Client: My target is an ABM domain-containing protein from the Terrabacteria group: MPFMIRFDQGTVTVEQYHAINQGLEDAGQGNPVGREYHVGYIEDDGRLSVVDIWDSMENFETFGETLLPVLEAVGADAGEPRILPVDNIILGQ

My starting nanobody, numbered sequentially along the chain, is: QVQLVESGGGVVQTGDSLMLSCTVSGHISEHAVLGWFRQTPRKQREFVAAIMRRIGWPIYGNSVKGRFTVSRDNAKNMVYLRMNSLKPEDTAVYFCAVKQEAVGTIVSSAEYYYWGQGTQVTVSS

Co-folded model of the target and the binder:
């Protein structure tokens, strides 16, 4: 069962988001195993929030081993994740 | 059968630091979340901090961000709360708790099954 993981409680800026993505790419985790979908979106106040779809908690947790040091290096606060089971995914064309 | 025992509470002065420990006995999932909550008389339990057991991802309540640090030692089955820059409003009974999986709401006390007895922290002005 896939999981939706939402990071919308942090204070990540757009600049930090791009630095985080670069740090993940540098660590070989720019396209991590098990992340089916990633959306970075901009809140009304300019903060960057993320919605991910992951195929399993194990794959997300493995990715987290890389993500946490990258967040620390950037000085970014991603906030608490909200982790929800996915009922359905409909792909676009 | 999971049992939790907190230790390290006490009376301290404003500005002091204190470290709480929680010993976890029994089986907990590698995907568990280990949480700290606090309660004053006549108030609901407030989320303080939590850590995802396997990867060590910390989560903090807004009132303690920057002052408290949560950590764990999986080999010893322990979770810790380092409390720096303590204020009188941090006075509370602090509880350790276990949520057996990360799905749901980590900051909600209603989602934690296992609880310790609590340890009193008192911060004098």
């Amino acid at each position: 069962m896939p999981f939706m993981i939402r990071f919308d409680q942090g204070t990540v800026t757009v600049e930090q988001y791009h630095a985080i993505n670069q740090g993940l790419e540098d660590a070989g985790q720019g396209n991590p195993v098990g992340r089916e979908y990633h959306v970075g979106y901009i809140e009304d106040d300019g903060r960057l929030s993320v919605v991910d779809i992951w195929d399993s908690m194990e794959n997300f947790e493995t990715f987290g081993e890389t993500l946490l040091p990258v967040l620390e290096a950037v000085g970014a606060d991603a906030g608490e994740p909200r982790i929800l089971p996915v009922d359905n995914i409909i792909l676009g064309q | 059968q999971v049992q939790l025992v907190e230790s390290g509470g006490g009376v301290v002065q404003t500005g002091d630091s204190l470290m709480l420990s929680c010993t976890v006995s029994g089986h907990i999932s590698e995907h568990a979340v280990l949480g700290w909550f606090r309660q004053t008389p006549r108030k609901q339990r407030e989320f303080v901090a939590a850590i995802m057991r396997r990867i060590g991802w910390p989560i903090y309540g807004n009132s303690v961000k920057g002052r408290f640090t949560v950590s764990r030692d999986n080999a010893k089955n322990m979770v810790y709360l380092r409390m720096n820059s303590l204020k009188p409003e941090d006075t509370a009974v602090y509880f350790c708790a276990v949520k057996q999986e990360a799905v749901g709401t980590i900051v909600s006390s209603a989602e934690y099954y296992y609880w310790g007895q609590g340890t009193q922290v008192t911060v004098s002005s």

Where do they meet?

Consultant: The modelled site has an acidic helical stretch (Glu58, Glu61, Glu65), a hydrophobic patch (Phe7, Leu67, Leu68, Leu71), and a loop and strand from Asp77 to Pro85. The binder's His31 in CDR1 and Arg54 in CDR2 face the acidic stretch, Trp57 in CDR2 covers the patch, and Gly104 in CDR3 bonds to the strand. All structures and binding effects here are computed, not measured, and may be mistaken.

Client: Taking that nanobody as the working design, is the variant with His31 to Arg, Trp57 to Met and Val107 to Tyr predicted to bind better?

Consultant: No, predicted far worse. No reliable pose emerges, so the new contacts are unknown. Replacing both the ring on the hydrophobic patch and the histidine bonded to target Glu61 may be costly.

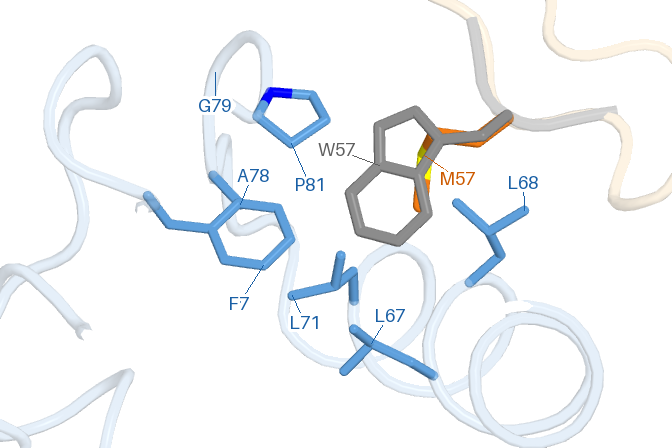
Trp57 to Met overlaid on the earlier pose near target Phe7 and Leu68, with the old side chain gray, the new orange and target residues blue. In every panel, a dashed line is a polar contact in that particular model; only those that persist from model to model count as bonds in the text.

Client: Is predicted binding lost with His31 to Leu and Gly56 to Ile?

Consultant: Yes, it declines sharply, leaving no clear placement. Leucine cannot keep the hydrogen bond to target Glu61, and isoleucine may crowd the spot where glycine grazes target Leu68.

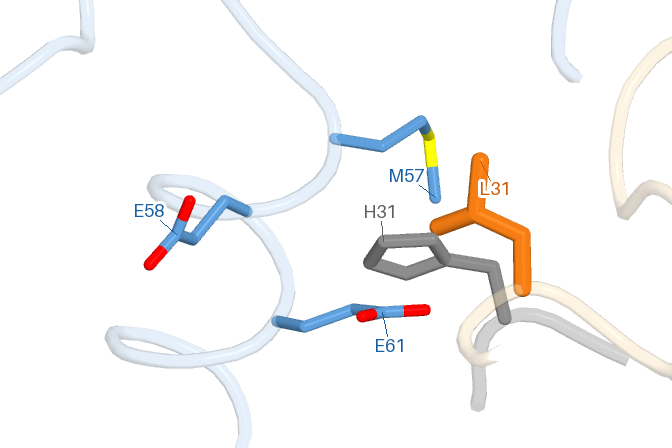
His31 to Leu overlaid on the earlier pose, near target Met57, Glu58 and Glu61.

Client: Should I expect Met52 to Phe, Arg54 to Leu and Gly104 to Asp to boost binding?

Consultant: No, expect a steep decline. Arg54 forms salt bridges with target Glu61 and Glu65 and a hydrogen bond with Thr62, which leucine cannot offer. Aspartate also brings negative charge toward an acidic target. Without a dependable pose, both explanations are tentative.

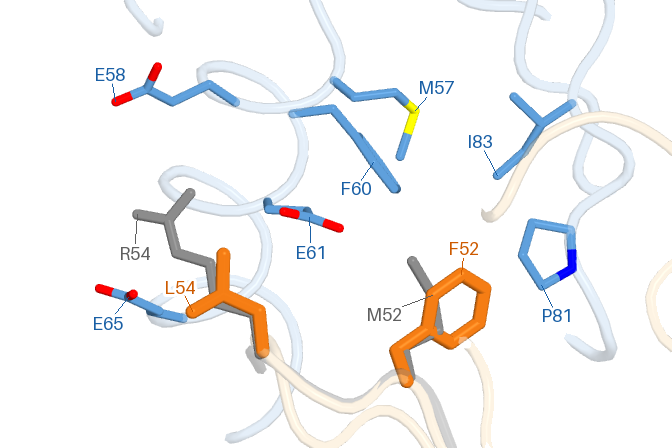
Arg54 to Leu and Met52 to Phe overlaid on the earlier pose, near target Met57, Glu61 and Glu65.

Client: Is the variant with Ile55 to Leu and Trp57 to Val predicted to be the better binder?

Consultant: Yes, predicted far better, and it becomes the working design. Ile55 rests only on target Glu61, whereas leucine, branching farther from the backbone, also reaches Gly64, Glu65 and Leu68. Valine gives up most of the hydrophobic patch, keeping target Leu68 and adding Pro81. Binder Met52 also gains contact with target Ile83. The fuller fit along the helix may drive the gain, though neither mutation is isolated.

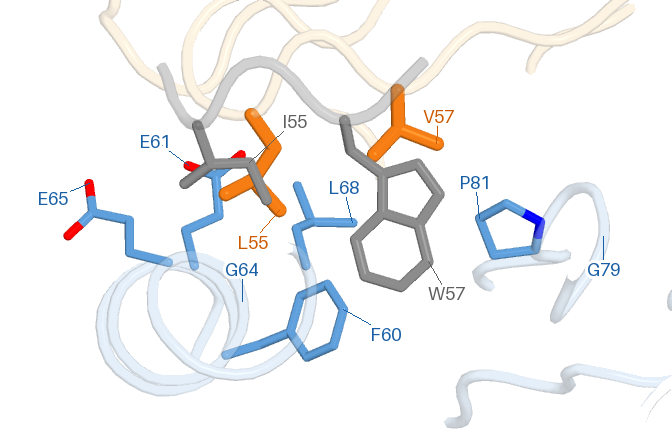
Trp57 to Val and Ile55 to Leu, with target Glu61, Gly64, Glu65, Leu68 and Pro81.

Client: Do Glu30 to Ala and Ala102 to Ser cost predicted binding?

Consultant: Yes, a great deal, and the pose becomes uncertain. Removing Glu30's charge near target Glu58 looks helpful, and Ala102 only brushes target Met57 and Ile83, so the contacts do not explain this result.

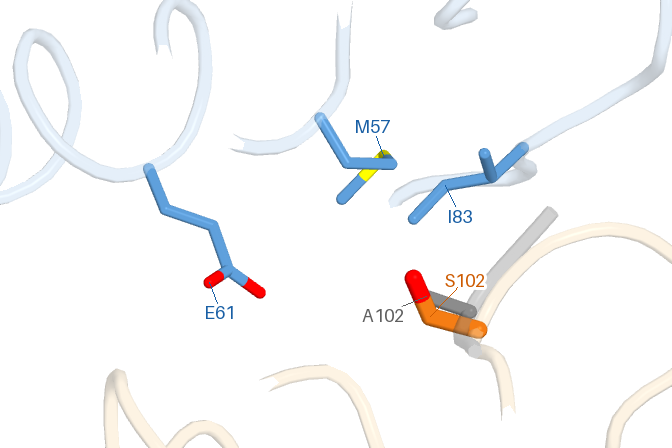
Ala102 to Ser, with target Met57, Glu61 and Ile83.

Client: Should I expect a boost from Arg54 to Tyr, Leu55 to Arg and Val103 to Met?

Consultant: No, expect a large drop, with no settled pose. Arg54's salt bridges and Leu55's nonpolar fit on the helix are probably missed. Methionine may also be too long where Val103 meets target Phe3, Ile83 and Pro85.

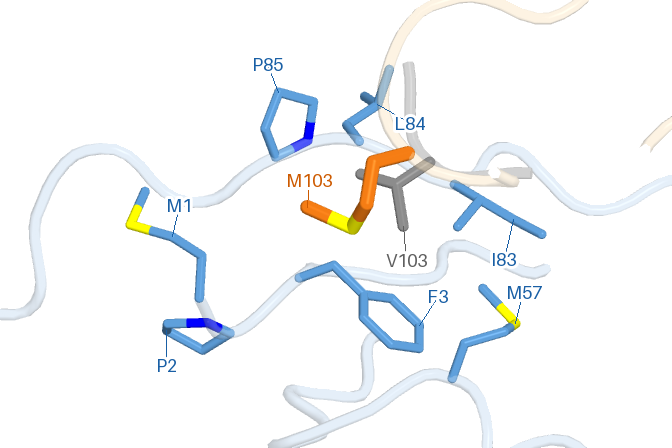
Val103 to Met overlaid on the earlier pose, near target Phe3, Ile83 and Pro85.

Client: Is the variant with Met52 to Ile and Val57 to Trp predicted to bind better?

Consultant: No, predicted far worse, with no trustworthy placement. Tryptophan fits in the starting design, so suspicion falls on swapping flexible Met52, which lies against target Ile83, for a branched residue, or on the combination.

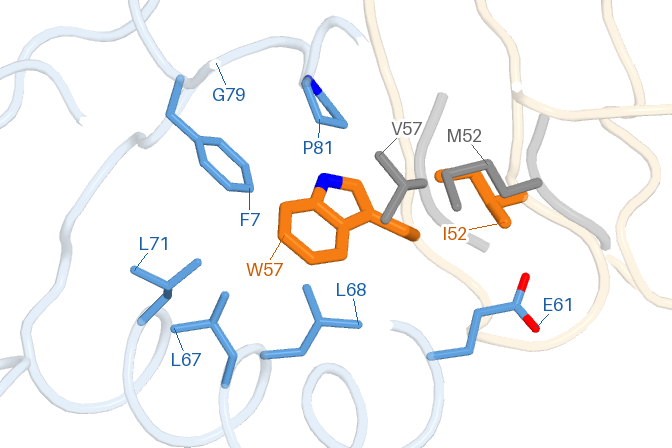
Val57 to Trp and Met52 to Ile, with target Phe7, Glu61, Leu68 and Pro81.

Client: Is predicted binding lost with Arg54 to Gln and Val57 to Ile?

Consultant: Yes, it falls steeply. Neutral glutamine cannot keep the salt bridges to target Glu58 and Glu65, and isoleucine may sit differently against target Leu68 and Pro81. The pose is too uncertain to tell.

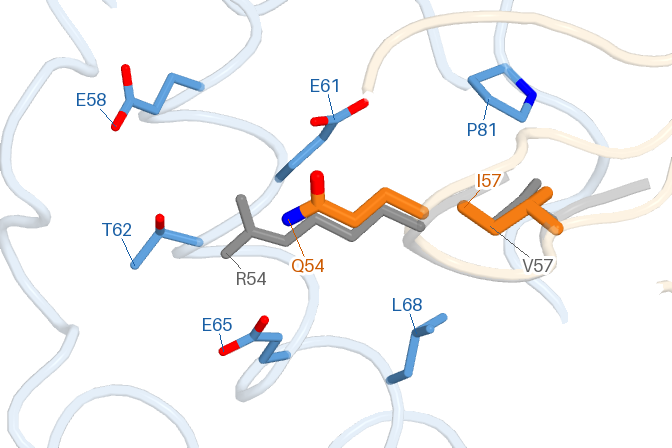
Arg54 to Gln and Val57 to Ile, with target Glu58, Thr62, Glu65 and Leu68.

Client: Should I expect Leu55 to Asn and Gly104 to Arg to strengthen binding?

Consultant: No, expect a severe decline and no clear pose. Asparagine puts a polar group where leucine lies along the helix. Arginine may crowd the spot where Gly104 bonds, backbone to backbone, with target Ile83.

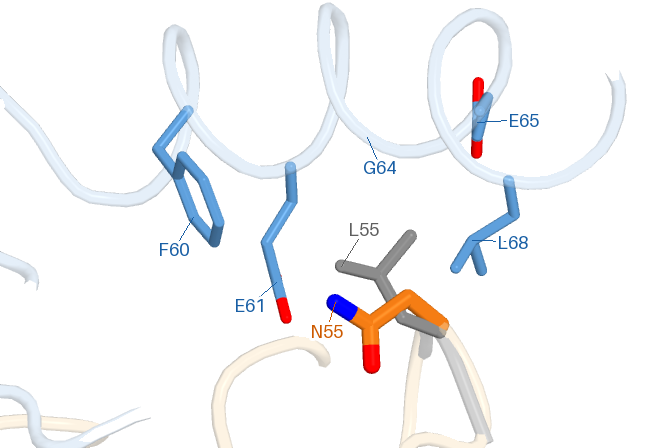
Leu55 to Asn overlaid on the earlier pose, near target Glu61, Gly64, Glu65 and Leu68.

Client: Is the variant with Arg54 to Gln, Pro58 to Lys and Val103 to Met predicted to be better?

Consultant: No, predicted far worse, and it cannot be placed reliably. Pro58 only grazes target Glu80, so the likelier costs are Arg54's polar bonds to the helix and Val103's compact fit beside target Phe3.

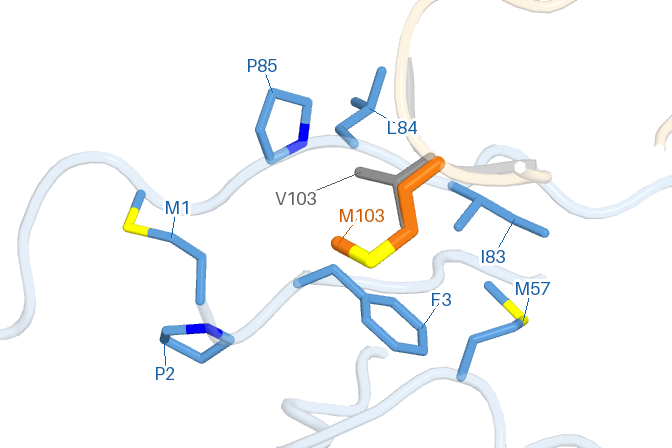
Val103 to Met overlaid on the earlier pose, beside target Phe3, Ile83 and Pro85.

Client: Is predicted binding lost with Val57 to Trp, Ala102 to Pro and Ile106 to Trp?

Consultant: No, it's gained, and all three enter the working design. Trp57 covers the hydrophobic patch plus target Ala78 and Pro81, and hydrogen-bonds to the Gly79 backbone. Pro102 settles against target Met57 and Ile83, which alanine only brushes. Where Ile106 has no steady contact, Trp106 lies on target Glu80 and Pro81, its backbone bonding to Glu80.

The added buried surface plausibly outweighs the loss of Arg54's salt bridges. Tryptophan's fit here also points to Met52 to Ile as the earlier problem.

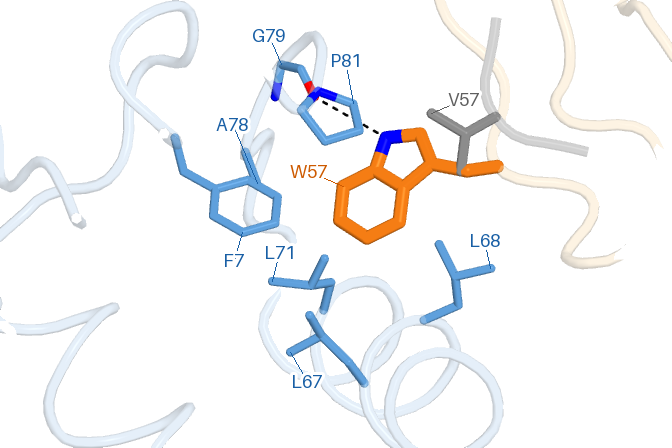
Val57 to Trp, with target Phe7, Leu67, Leu68, Leu71 and Gly79.

Client: Should I expect Gly104 to Tyr and Trp106 to Ile to boost binding?

Consultant: No, expect a large decline. Tyr104 keeps the backbone bond to target Ile83 and adds contact with Leu84 and Pro85, but Ile106 hardly reaches target Glu80 and Pro81. Binder Trp57 also loses its bond to target Gly79. Removing the broad ring at 106 may be the main cost.

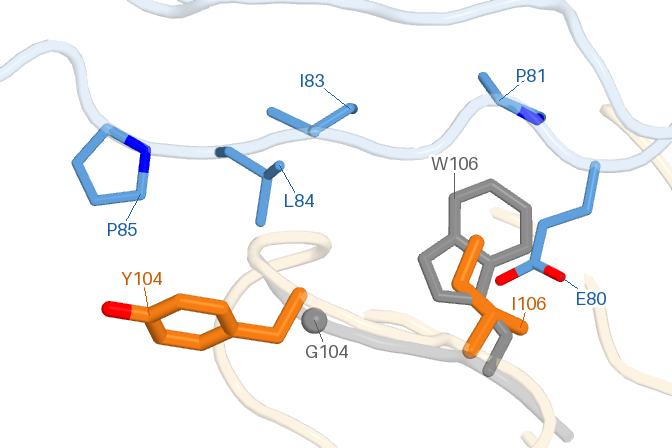
Gly104 to Tyr and Trp106 to Ile, with target Glu80, Pro81, Ile83 and Pro85.

Client: Is the variant with Pro102 to Asp and Trp106 to Ser predicted to bind better?

Consultant: No, predicted far worse, and the binder shifts. Asp102 loses target Met57 and only skims Ile83. Ser106 hydrogen-bonds to target Glu80 but lacks tryptophan's packing. Small polar groups seem poor substitutes for nonpolar surface here.

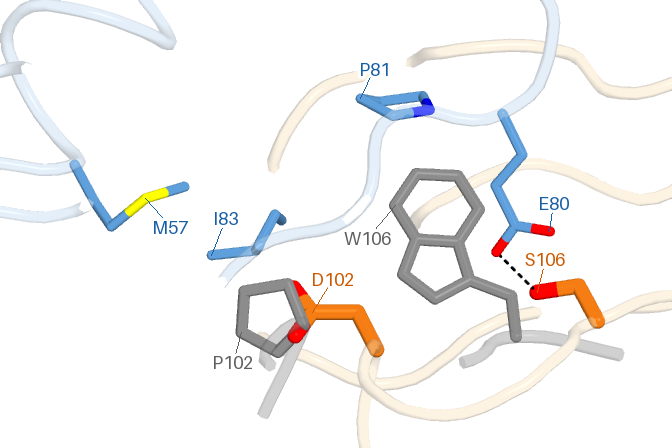
Trp106 to Ser and Pro102 to Asp, with target Met57, Glu80, Pro81 and Ile83.

Client: Do Pro58 to Lys and Val103 to Thr cost predicted binding?

Consultant: No, it improves, and both join the working design. Threonine, shaped like valine, keeps target Phe3 and Pro85 and adds Ile83, while the backbone of binder Gly104 gains a hydrogen bond to target Arg82. Neither residue at binder position 58 makes steady contact, so threonine looks the likelier contributor, though lysine's charge may suit this acidic target.

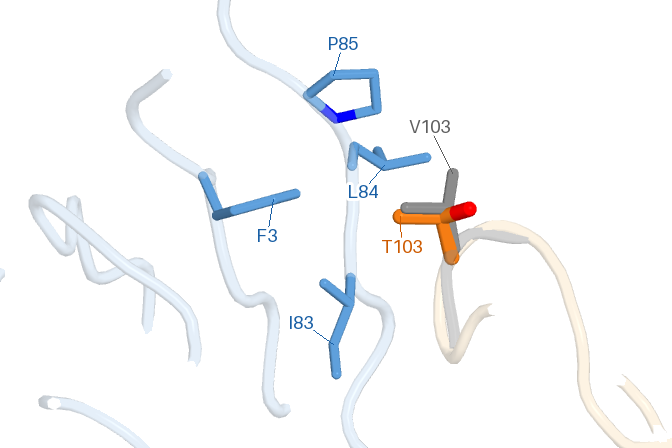
Val103 to Thr, with target Phe3, Ile83 and Pro85.

Client: Should I expect a boost from Arg54 to Leu and Ile59 to Asn?

Consultant: No, expect a sharp decline. Leu54 still touches target Glu61 but loses the hydrogen bond to Thr62, and binder Leu55, Pro102 and Gly104 lose contacts too. Asn59 adds a hydrogen bond to target Glu80, apparently too little compensation.

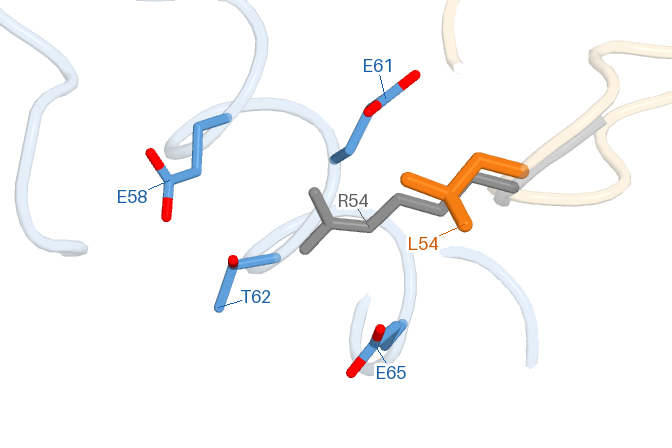
Arg54 to Leu, with target Glu58, Glu61, Thr62 and Glu65.

Client: Is the variant with Leu55 to Val, Pro102 to Leu and Gly104 to Ala predicted to be better?

Consultant: No, predicted far worse, with no dependable pose. Valine may lack leucine's reach along the helix, while replacing proline and glycine could reshape CDR3 where it meets target Arg82 and Ile83.

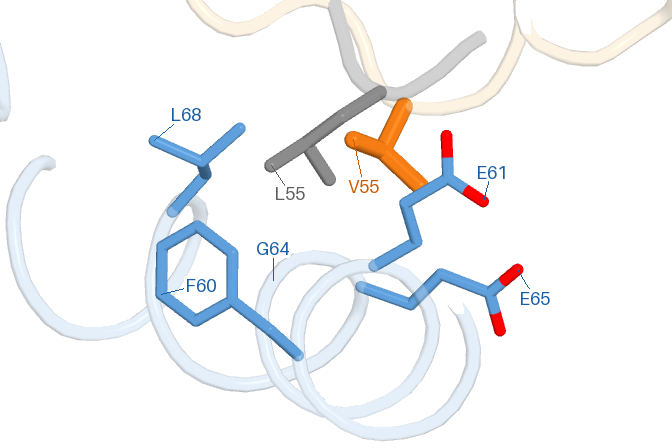
Leu55 to Val, with target Glu61, Gly64, Glu65 and Leu68.

Client: Is predicted binding lost with Glu30 to Asp, Trp57 to Phe and Gly104 to Pro?

Consultant: Yes, it drops heavily, and the placement is unclear. Aspartate keeps the like charge near target Glu58, phenylalanine lacks the ring NH to bond with target Gly79, and proline has no backbone NH to offer the strand. The missing hydrogen-bond donors are plausible causes.

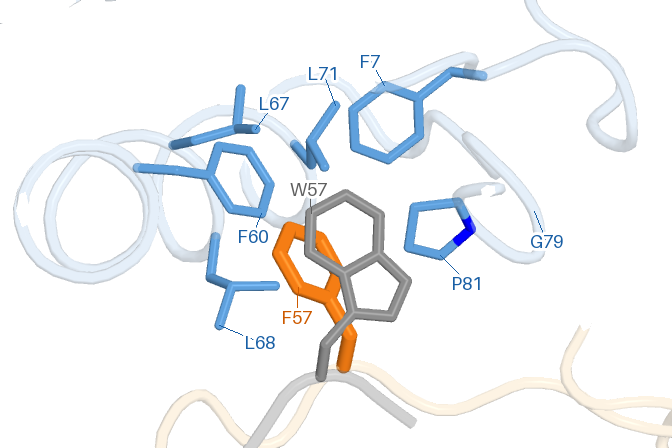
Trp57 to Phe, with target Phe7, Leu68, Leu71 and Gly79.

Client: Should I expect Ile59 to Gln, Pro102 to Ile and Thr103 to Ala to boost binding?

Consultant: No, expect a large decline. The binder shifts: Gln59 moves from target Glu80 to Ile83, while Ile102 and Ala103 leave the strand for the helix around target Glu58. This suggests that Pro102 and Thr103 help hold CDR3 in place.

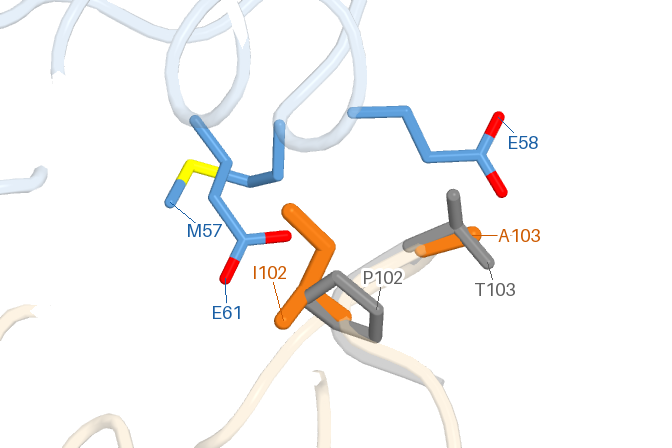
Pro102 to Ile and Thr103 to Ala, with the old binder overlaid on the new pose near target Met57, Glu58 and Glu61.

Client: Is the variant with Ile59 to Phe and Pro102 to Ser predicted to bind better?

Consultant: No, predicted worse. Phe59 keeps target Glu80 and adds Gly79, but Ser102 scarcely reaches target Met57 and Ile83. Losing proline's packing probably outweighs the added contact.

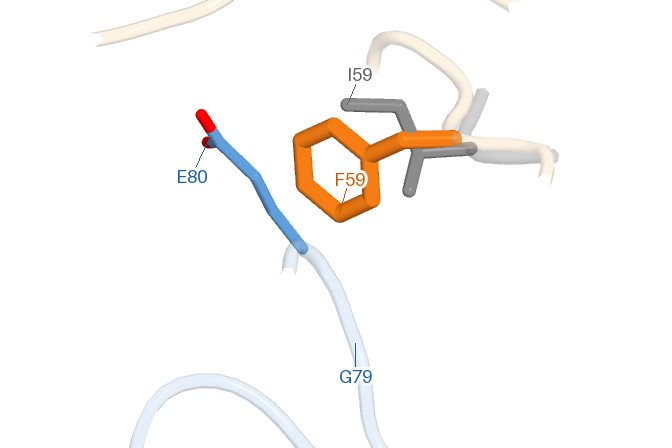
Ile59 to Phe, with target Gly79 and Glu80.

Client: Which design comes out best overall?

Consultant: The working design with Ile55 to Leu, Pro58 to Lys, Ala102 to Pro, Val103 to Thr and Ile106 to Trp, and with Trp57 restored. It is predicted to bind far better than the start, through a confidently modelled interface. Its sequence is: QVQLVESGGGVVQTGDSLMLSCTVSGHISEHAVLGWFRQTPRKQREFVAAIMRRLGWKIYGNSVKGRFTVSRDNAKNMVYLRMNSLKPEDTAVYFCAVKQEPTGTWVSSAEYYYWGQGTQVTVSS

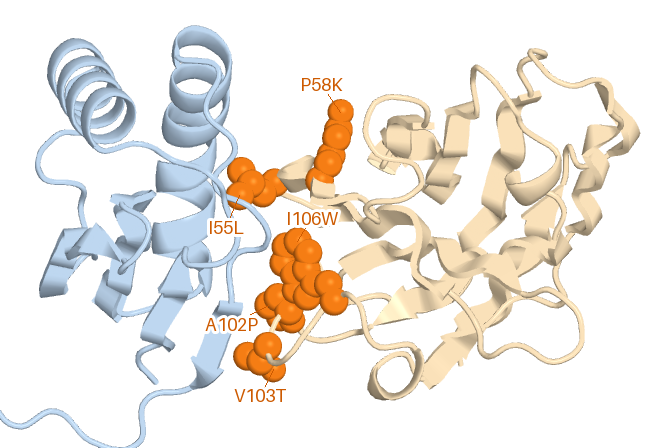
The final complex, with the target pale blue, the binder pale orange and side chains that differ from the start as orange spheres.

Client: What does this target want from a binder?

Consultant: The predictions favor broad nonpolar packing edged with hydrogen bonds. In CDR2, that means leucine at 55 along the helix and tryptophan at 57 on the hydrophobic patch, although valine is workable there. They favor keeping His31, Met52 and Arg54 around target Glu61. Arg54 ends up without salt bridges, so its reach and its bond to target Thr62 may matter as well as its charge. Binder Ile59 against target Glu80, and framework Lys65 paired with target Asp77, complete that side.

In CDR3, they favor proline at 102 against target Met57 and Ile83, compact threonine at 103 beside target Phe3, glycine at 104 bonding to the strand, and tryptophan at 106 over target Glu80 and Pro81.

They argue against replacing binder Arg54 or Gly104, putting polar residues at 55 or 102, lengthening 103 or shrinking 106. Every variant combines mutations, so these preferences are inferred from recurring patterns.